The target was a YdhR family protein from Brenneria.

Target sequence: MAYLLQVTYRPSARQLGSTRAETFQLAQKINKIDGLIAKIWMSDPQAGLRGGTYLFDDRAHAEAWRDEVMRARTEEGATDMQAHIFEVLDDFTALTWNTPRSWVK

Starting nanobody, numbered sequentially along the chain: QVKLEESGGGLVQAGGSLRLSCAASGRTFSLKVMGWFRQTPGKERELVAAIFLARGIPHYADSVKGRFTISRDNAKSTVYLQMNSLKPEDTAVYYCAAQEDGWFFDYWGPGTQVTVSS

Predicted structure:
Amino acid sequence: MAYLLQVTYRPSARQLGSTRAETFQLAQKINKIDGLIAKIWMSDPQAGLRGGTYLFDDRAHAEAWRDEVMRARTEEGATDMQAHIFEVLDDFTALTWNTPRSWVK
Amino acid sequence: QVKLEESGGGLVQAGGSLRLSCAASGRTFSLKVMGWFRQTPGKERELVAAIFLARGIPHYADSVKGRFTISRDNAKSTVYLQMNSLKPEDTAVYYCAAQEDGWFFDYWGPGTQVTVSS
């Protein structure tokens, strides 16, 4: 059973000013997190929000990352942090899973 | 395809004020965020202030909060940085920058020098 961690926050000026190079390095570190299957990187510029939706192989890994990301983004100055963990309905998710063409090289 | 040009820089005494302007031209409809970075020699640039253009939501670095105010005029595709209570530490080249994708500042102005003397 997969688990989904959804995180949203209002970015600080420090976070909003991040470069592509810094974000690439962060993405490489995130890709090495125990149990991570995928991360969807999210932004809503109209609402002034950023976030990530993470798919994990088990709940313990999702909880460990939730605690670390809440700590790290808050230390960087983010506000209005929200985090939720959901159980994934694997069979229905698999039936409706399509990779966007723009994500494939 | 977007061009940014700053104005309003100069020399000012500590405790004084300056107002920076940044005019965007070209495909300005596509811009989501505009902001101001500053850089001193030998240091990395830092975001000073940014504004989400749709709703006018501002963000500030802690070092300038309460002293600087960012505002926008969407009809003129222009953002302003009102800098009050200036300190010598505010001395830097100030760059206007913009995000089209709402995530990265890919468009940059040439910069304007702000010098705060004691």

All structures and binding outcomes described here are computational predictions, and none comes from an assay.

## Candidate 1: F52D and R55L

The CDR2 swaps F52D and R55L were together predicted to impair binding. The binder's F52 had rested against target L16, P45 and G48, whereas the aspartate only grazed Q46. L55 stayed beside Q46 but lost the arginine's hydrogen bond to its backbone. Replacing a broad nonpolar ring with a small charged group was a plausible cost, though neither swap was isolated.

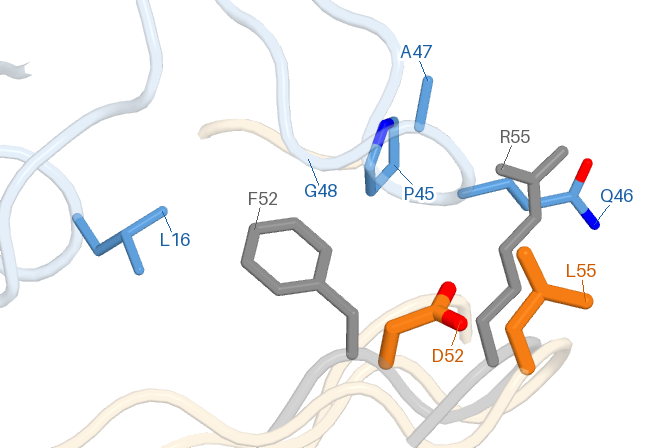
F52D and R55L near target L16, P45, Q46 and G48, with old side chains gray, new ones orange and target residues blue. The close-ups each come from a single predicted structure, whose polar contacts are dashed; some don't hold up in repeat predictions, and the text doesn't count them.

## Candidate 2: R55Q, Q99V and F104Q

Combining R55Q in CDR2 with Q99V and F104Q in CDR3 gave a far poorer predicted binder. No reliable placement on the target emerged. Binder Q99 had made only marginal contact, but F104 had covered target T19, R20 and T23, so losing its ring may have mattered most.

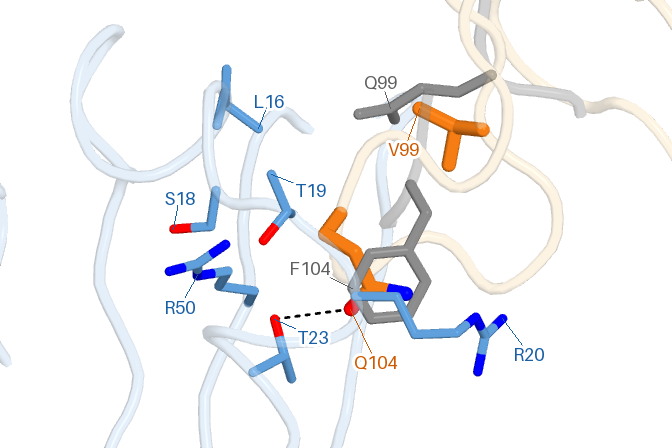
F104Q and Q99V with target L16, T19, R20, T23 and R50.

## Candidate 3: G102V, F104D and D106W

The CDR3 swaps G102V, F104D and D106W underperformed greatly in silico, and the binding mode was uncertain. They altered a glycine whose backbone bonded to target S43, removed the ring lying over T19, R20 and T23, and eliminated a salt bridge to R20. Any of these could have been responsible.

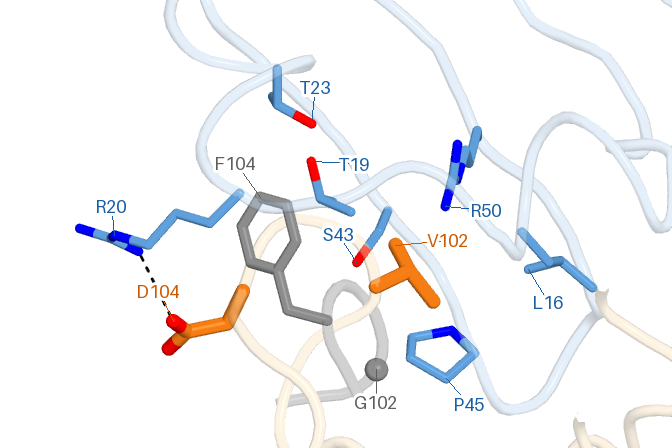
F104D and G102V with target T19, R20, T23, S43 and R50.

## Candidate 4: G102Y

G102Y alone was predicted to bind much worse. The tyrosine lay against target S43 and P45, but the backbone hydrogen bond to S43 disappeared, as did the salt bridge from binder D101 to target R20. Glycine probably allowed a close approach or loop conformation that a bulky side chain prevented.

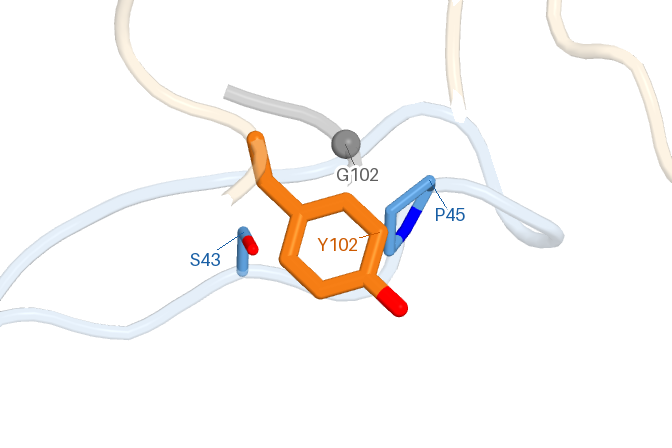
G102Y beside target S43 and P45.

## Candidate 5: R55H and F105I

With R55H and F105I, the design was far inferior by the score. Binder H55 still met target Q46, without the hydrogen bond, and I105 still met L16. In the framework, binder L47 lost contact with target L16 and G17. The branched isoleucine may have fitted less well than a flat ring, but these modest changes did not fully explain the decline.

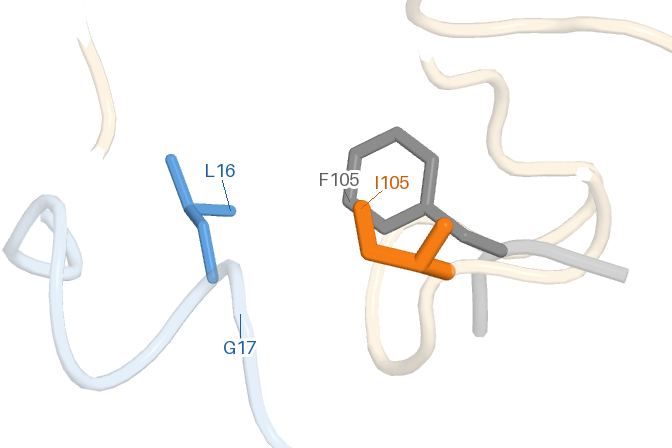
F105I near target L16 and G17.

## Candidate 6: A50E

A50E, in CDR2, yielded a poorer predicted binder. Both side chains only brushed target L16, but the nanobody shifted, gaining contacts around P45 and Q46 while its K32 left P45 and its L47 left G17. A charged group beside the nonpolar leucine may have been awkward to accommodate.

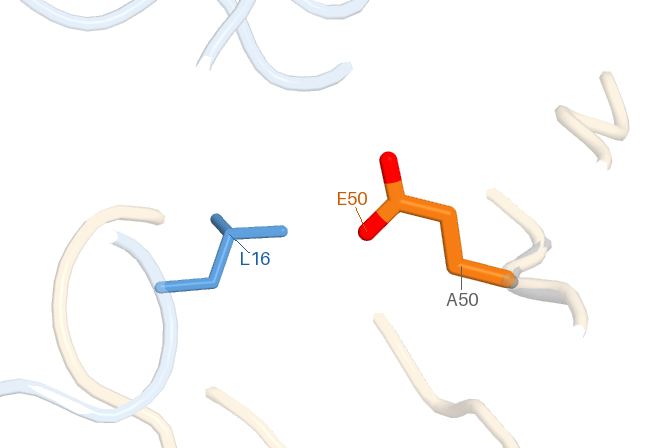
A50E near target L16, with the old binder laid onto the new pose.

## Candidate 7: R55H, G102D and D106E

Together, R55H, G102D and D106E were predicted to impair binding severely. H55 kept the bond to the target's Q46 backbone, and both new acids formed salt bridges with target R20. However, binder D101 lost its own bridge, position 102 lost its backbone bond to target S43, and binder F52 left target L16. Gathering acids around R20 apparently did not compensate for replacing the glycine and disturbing the fit.

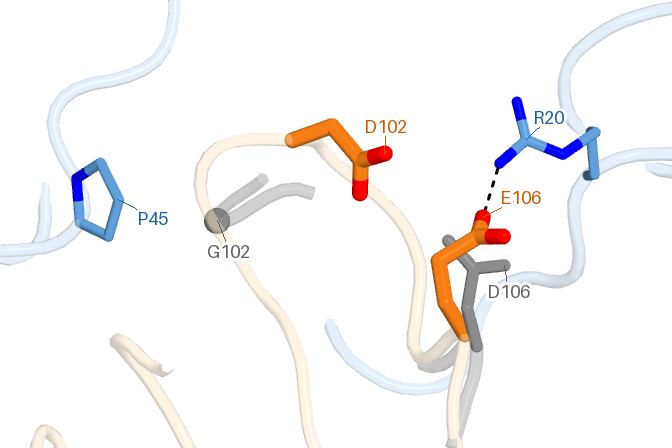
G102D and D106E with target R20 and P45.

## Candidate 8: F52E, F104Y and D106E

The candidate carrying F52E, F104Y and D106E underperformed in silico. Binder Y104 preserved the aromatic contacts with target T19, R20 and T23. E52, however, retained only P45 of its former partners, and neither E106 nor D101 bridged to target R20. These losses seemed likelier causes than the conservative ring swap.

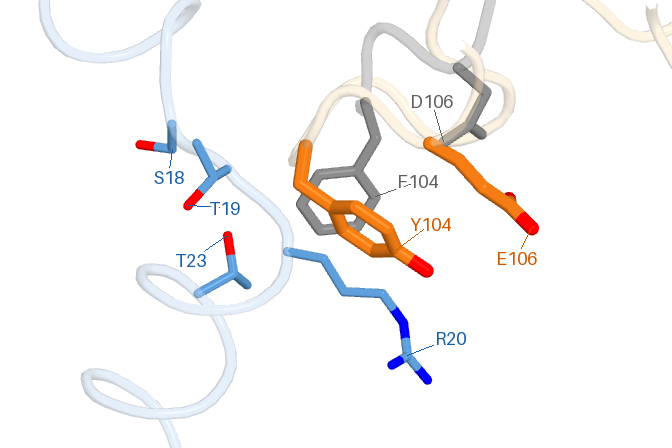
F104Y and D106E with target S18, T19, R20 and T23.

## Candidate 9: D101N

The CDR3 swap D101N was predicted to improve binding and became the best design so far. Position 101 gave up its salt bridge to target R20 and bonded to S43 through its backbone. Binder G102 switched its backbone bond from target S43 to R50, and W103 gained a hydrogen bond to the target's M42 backbone. With binder D106 still available to R20, the neutral amide may have let the loop settle better against the target's strands.

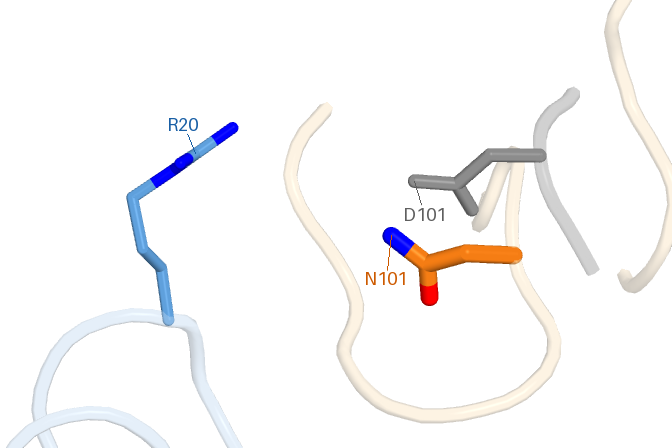
D101N near target R20.

## Candidate 10: R55A

Adding R55A left predicted binding about the same, and the swap was not kept. The alanine lost the hydrogen bond to the target's Q46 backbone and lay only at the fringe of P45 and Q46. The arginine therefore appeared to contribute little in this design.

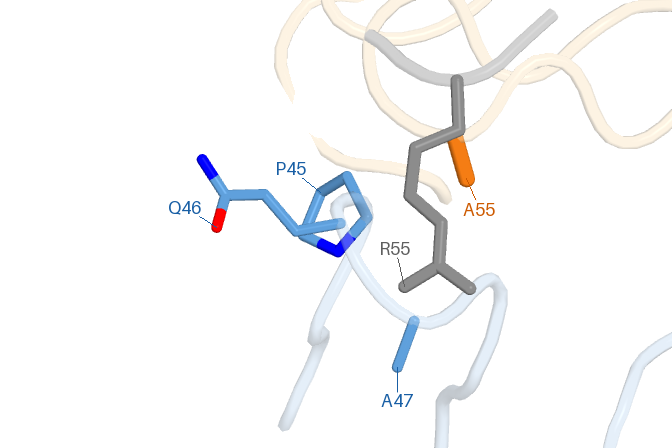
R55A near target P45, Q46 and A47.

## Candidate 11: A54R

A54R, in CDR2, was inferior by the score to the D101N design. Both alanine and arginine lay against target Q46, so the contacts offered no explanation. Placing a second positive charge beside binder R55 was one possible cost.

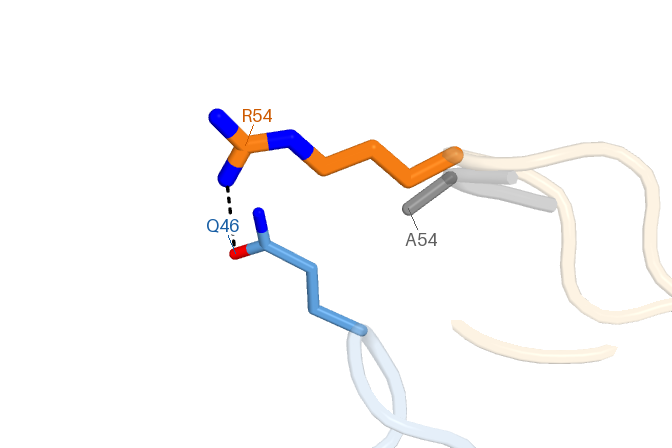
A54R beside target Q46.

## Candidate 12: F29L

The CDR1 swap F29L made no appreciable difference in silico and was set aside. Neither side chain had a consistent contact with the target, in keeping with a position outside the interface.

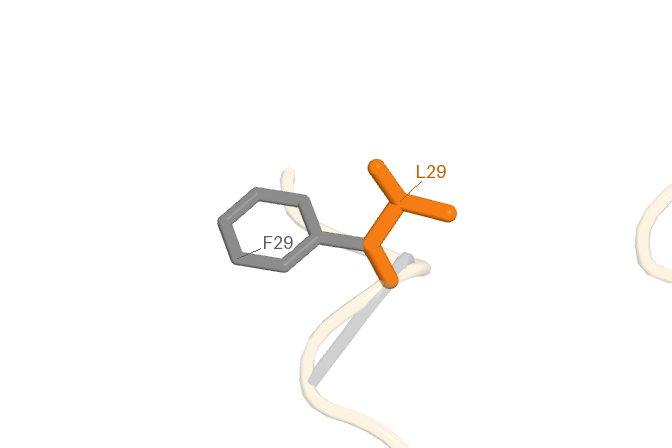
F29L, with no target residue close enough to be drawn.

## Candidate 13: A54E, R55S and N101D

A54E and R55S, combined with the reversion N101D, were predicted to bind worse. Binder E54 hydrogen-bonded to target Q46, while S55 scarcely reached it. D101 recovered the salt bridge to target R20 at the expense of the S43 bond, and binder W103 lost its bond to the target's M42 backbone. This largely undid the arrangement of candidate 9, making the reversion a likely contributor.

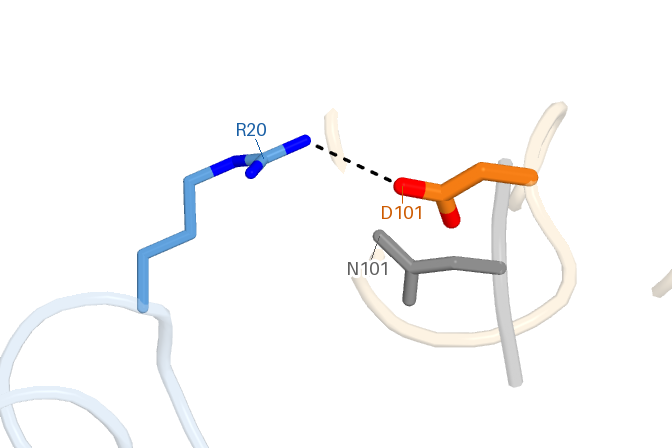
N101D near target R20.

## Candidate 14: V33D and P58T

V33D in CDR1 and P58T in CDR2 outperformed the D101N design in silico, and both were carried forward. Neither original residue had engaged the target; D33 now just reached target L16, and T58 remained out of contact. Binder F52 gained target A13, while binder K32, F37 and L47 lost contacts. Binder R55 moved against target R10, bringing like charges together. The benefit was presumably indirect, perhaps through loop shape, and could not be assigned to either swap.

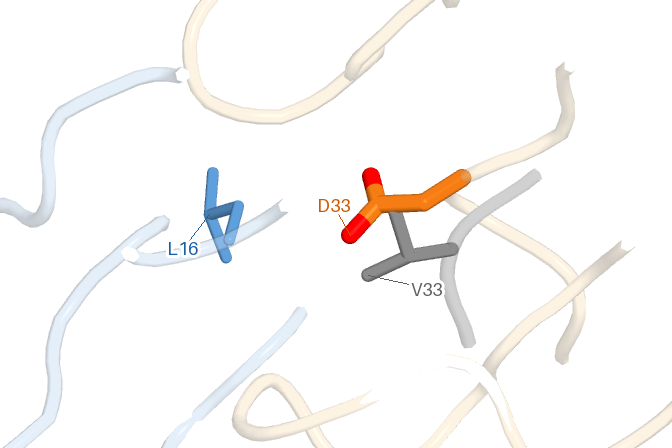
V33D near target L16.

## Candidate 15: M34A, A54R and R55A

The addition of M34A, A54R and R55A produced a better predicted binder, which became the best design so far. Position 34, in CDR1, stayed clear of the target. Binder R54 reached target P45 as well as Q46. Shortening R55 sacrificed contacts with target R10, P11 and G48, including a hydrogen bond to the P11 backbone, but removed the positive charge beside R10. Neither CDR2 swap had helped alone in the earlier background, so their value probably depended on each other or on the surrounding swaps.

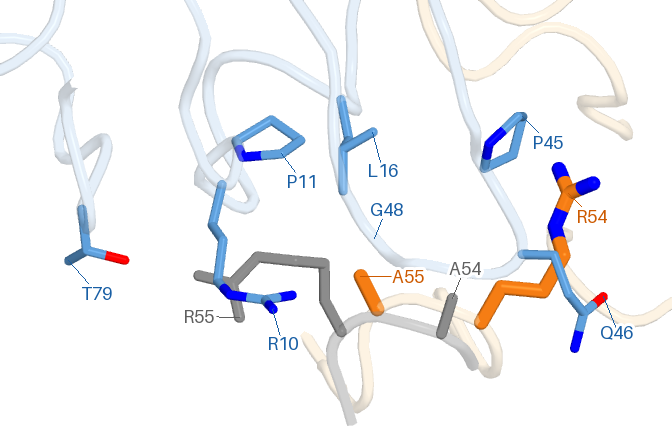
R55A and A54R with target R10, P11, P45, Q46 and G48.

## Candidate 16: I57V and D106W

I57V and D106W were predicted to bind far worse than candidate 15, and the complex could not be modelled with confidence. Binder I57 had lain against target S12 and A13, and D106 had supplied the remaining salt bridge to R20. Exchanging that acid for a bulky, uncharged ring was the more drastic change and the likelier cause.

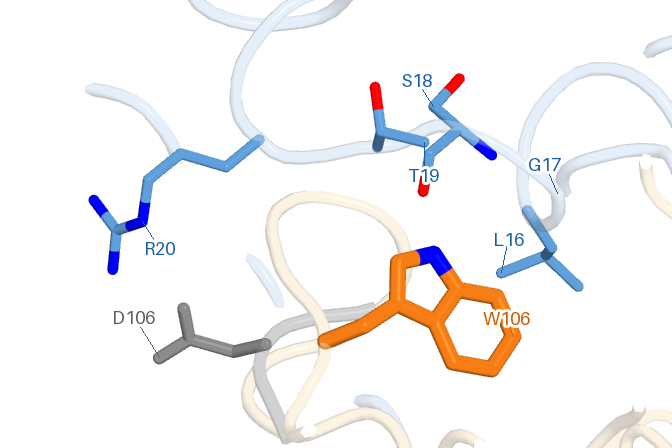
D106W near target S18, T19 and R20, with the variant laid onto the earlier design's pose.

## Candidate 17: W103E

W103E alone was far inferior by the score and left no dependable binding mode. The binder's tryptophan had lain against target W41, R50 and G51 and hydrogen-bonded to the M42 backbone. Glutamate could neither cover that surface nor donate a hydrogen bond from its side chain, and the nearby positive R50 evidently offered no adequate compensation.

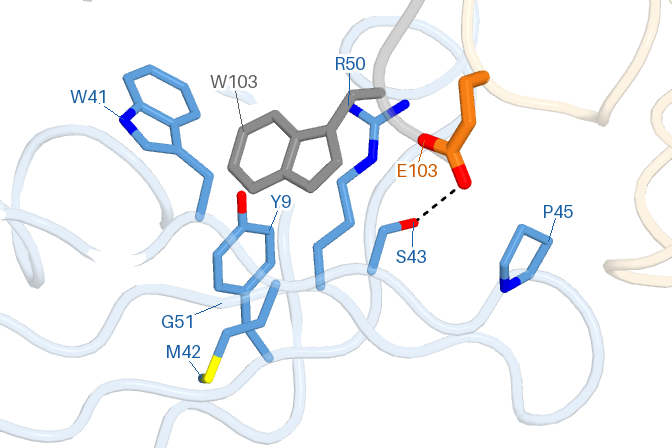
W103E with target W41, M42, R50 and G51.

## Candidate 18: F52R, R54Y and G102S

F52R, R54Y and G102S gave a much poorer predicted binder whose placement was unresolved. The replaced residues had contacted target A13 and L16 (F52), P45 and Q46 (R54), and R50 (the G102 backbone). A charge facing the nonpolar patch and the loss of glycine both echoed earlier declines, but their effects could not be separated.

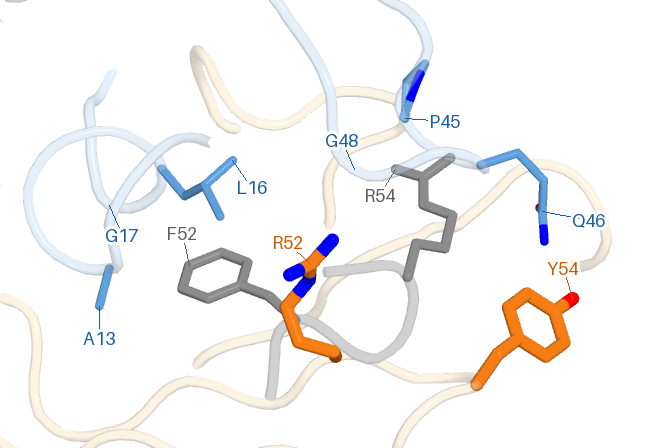
F52R and R54Y near target A13, L16, P45 and Q46, with the variant laid onto the earlier design's pose.

## The resulting design

Candidate 15 was the best overall, carrying V33D, M34A, A54R, R55A, P58T and D101N. It was predicted to bind far better than the starting nanobody, with a confidently modelled interface.

Final sequence: QVKLEESGGGLVQAGGSLRLSCAASGRTFSLKDAGWFRQTPGKERELVAAIFLRAGITHYADSVKGRFTISRDNAKSTVYLQMNSLKPEDTAVYYCAAQENGWFFDYWGPGTQVTVSS

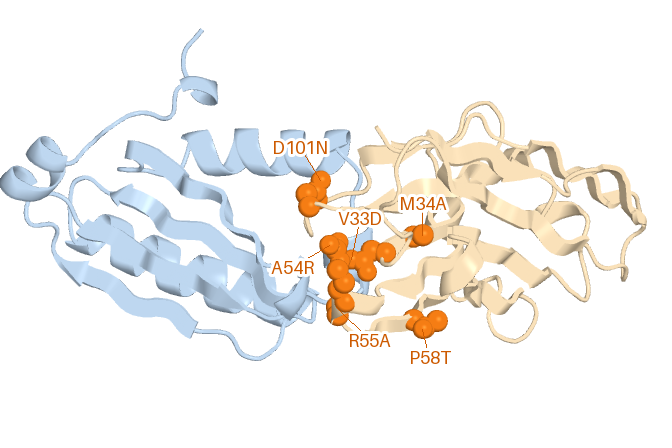
The final complex, with the target pale blue, the binder pale orange and side chains that differ from the start as orange spheres.

The predictions favored an interface carried by CDR3. The clearest preferences, each tested by a single swap, were for tryptophan at binder position 103, against target W41, M42, R50 and G51, for glycine at 102, and for asparagine over aspartate at 101. Combined swaps also suggested keeping aromatic rings at 104, over target S18, T19, R20 and T23, and at 105, beside G17, with aspartate at 106 to pair with R20.

In CDR2, the predictions favored phenylalanine at 52 against target A13 and L16. Arginine at 54, against target P45 and Q46, was favored only in the later design, alongside alanine at 55. The changes to avoid were adding a side chain at 102, replacing the interface rings with charged or small polar groups, placing an acid at 50, and crowding further acids around target R20 at the expense of the loop's hydrogen bonds to the target's strands.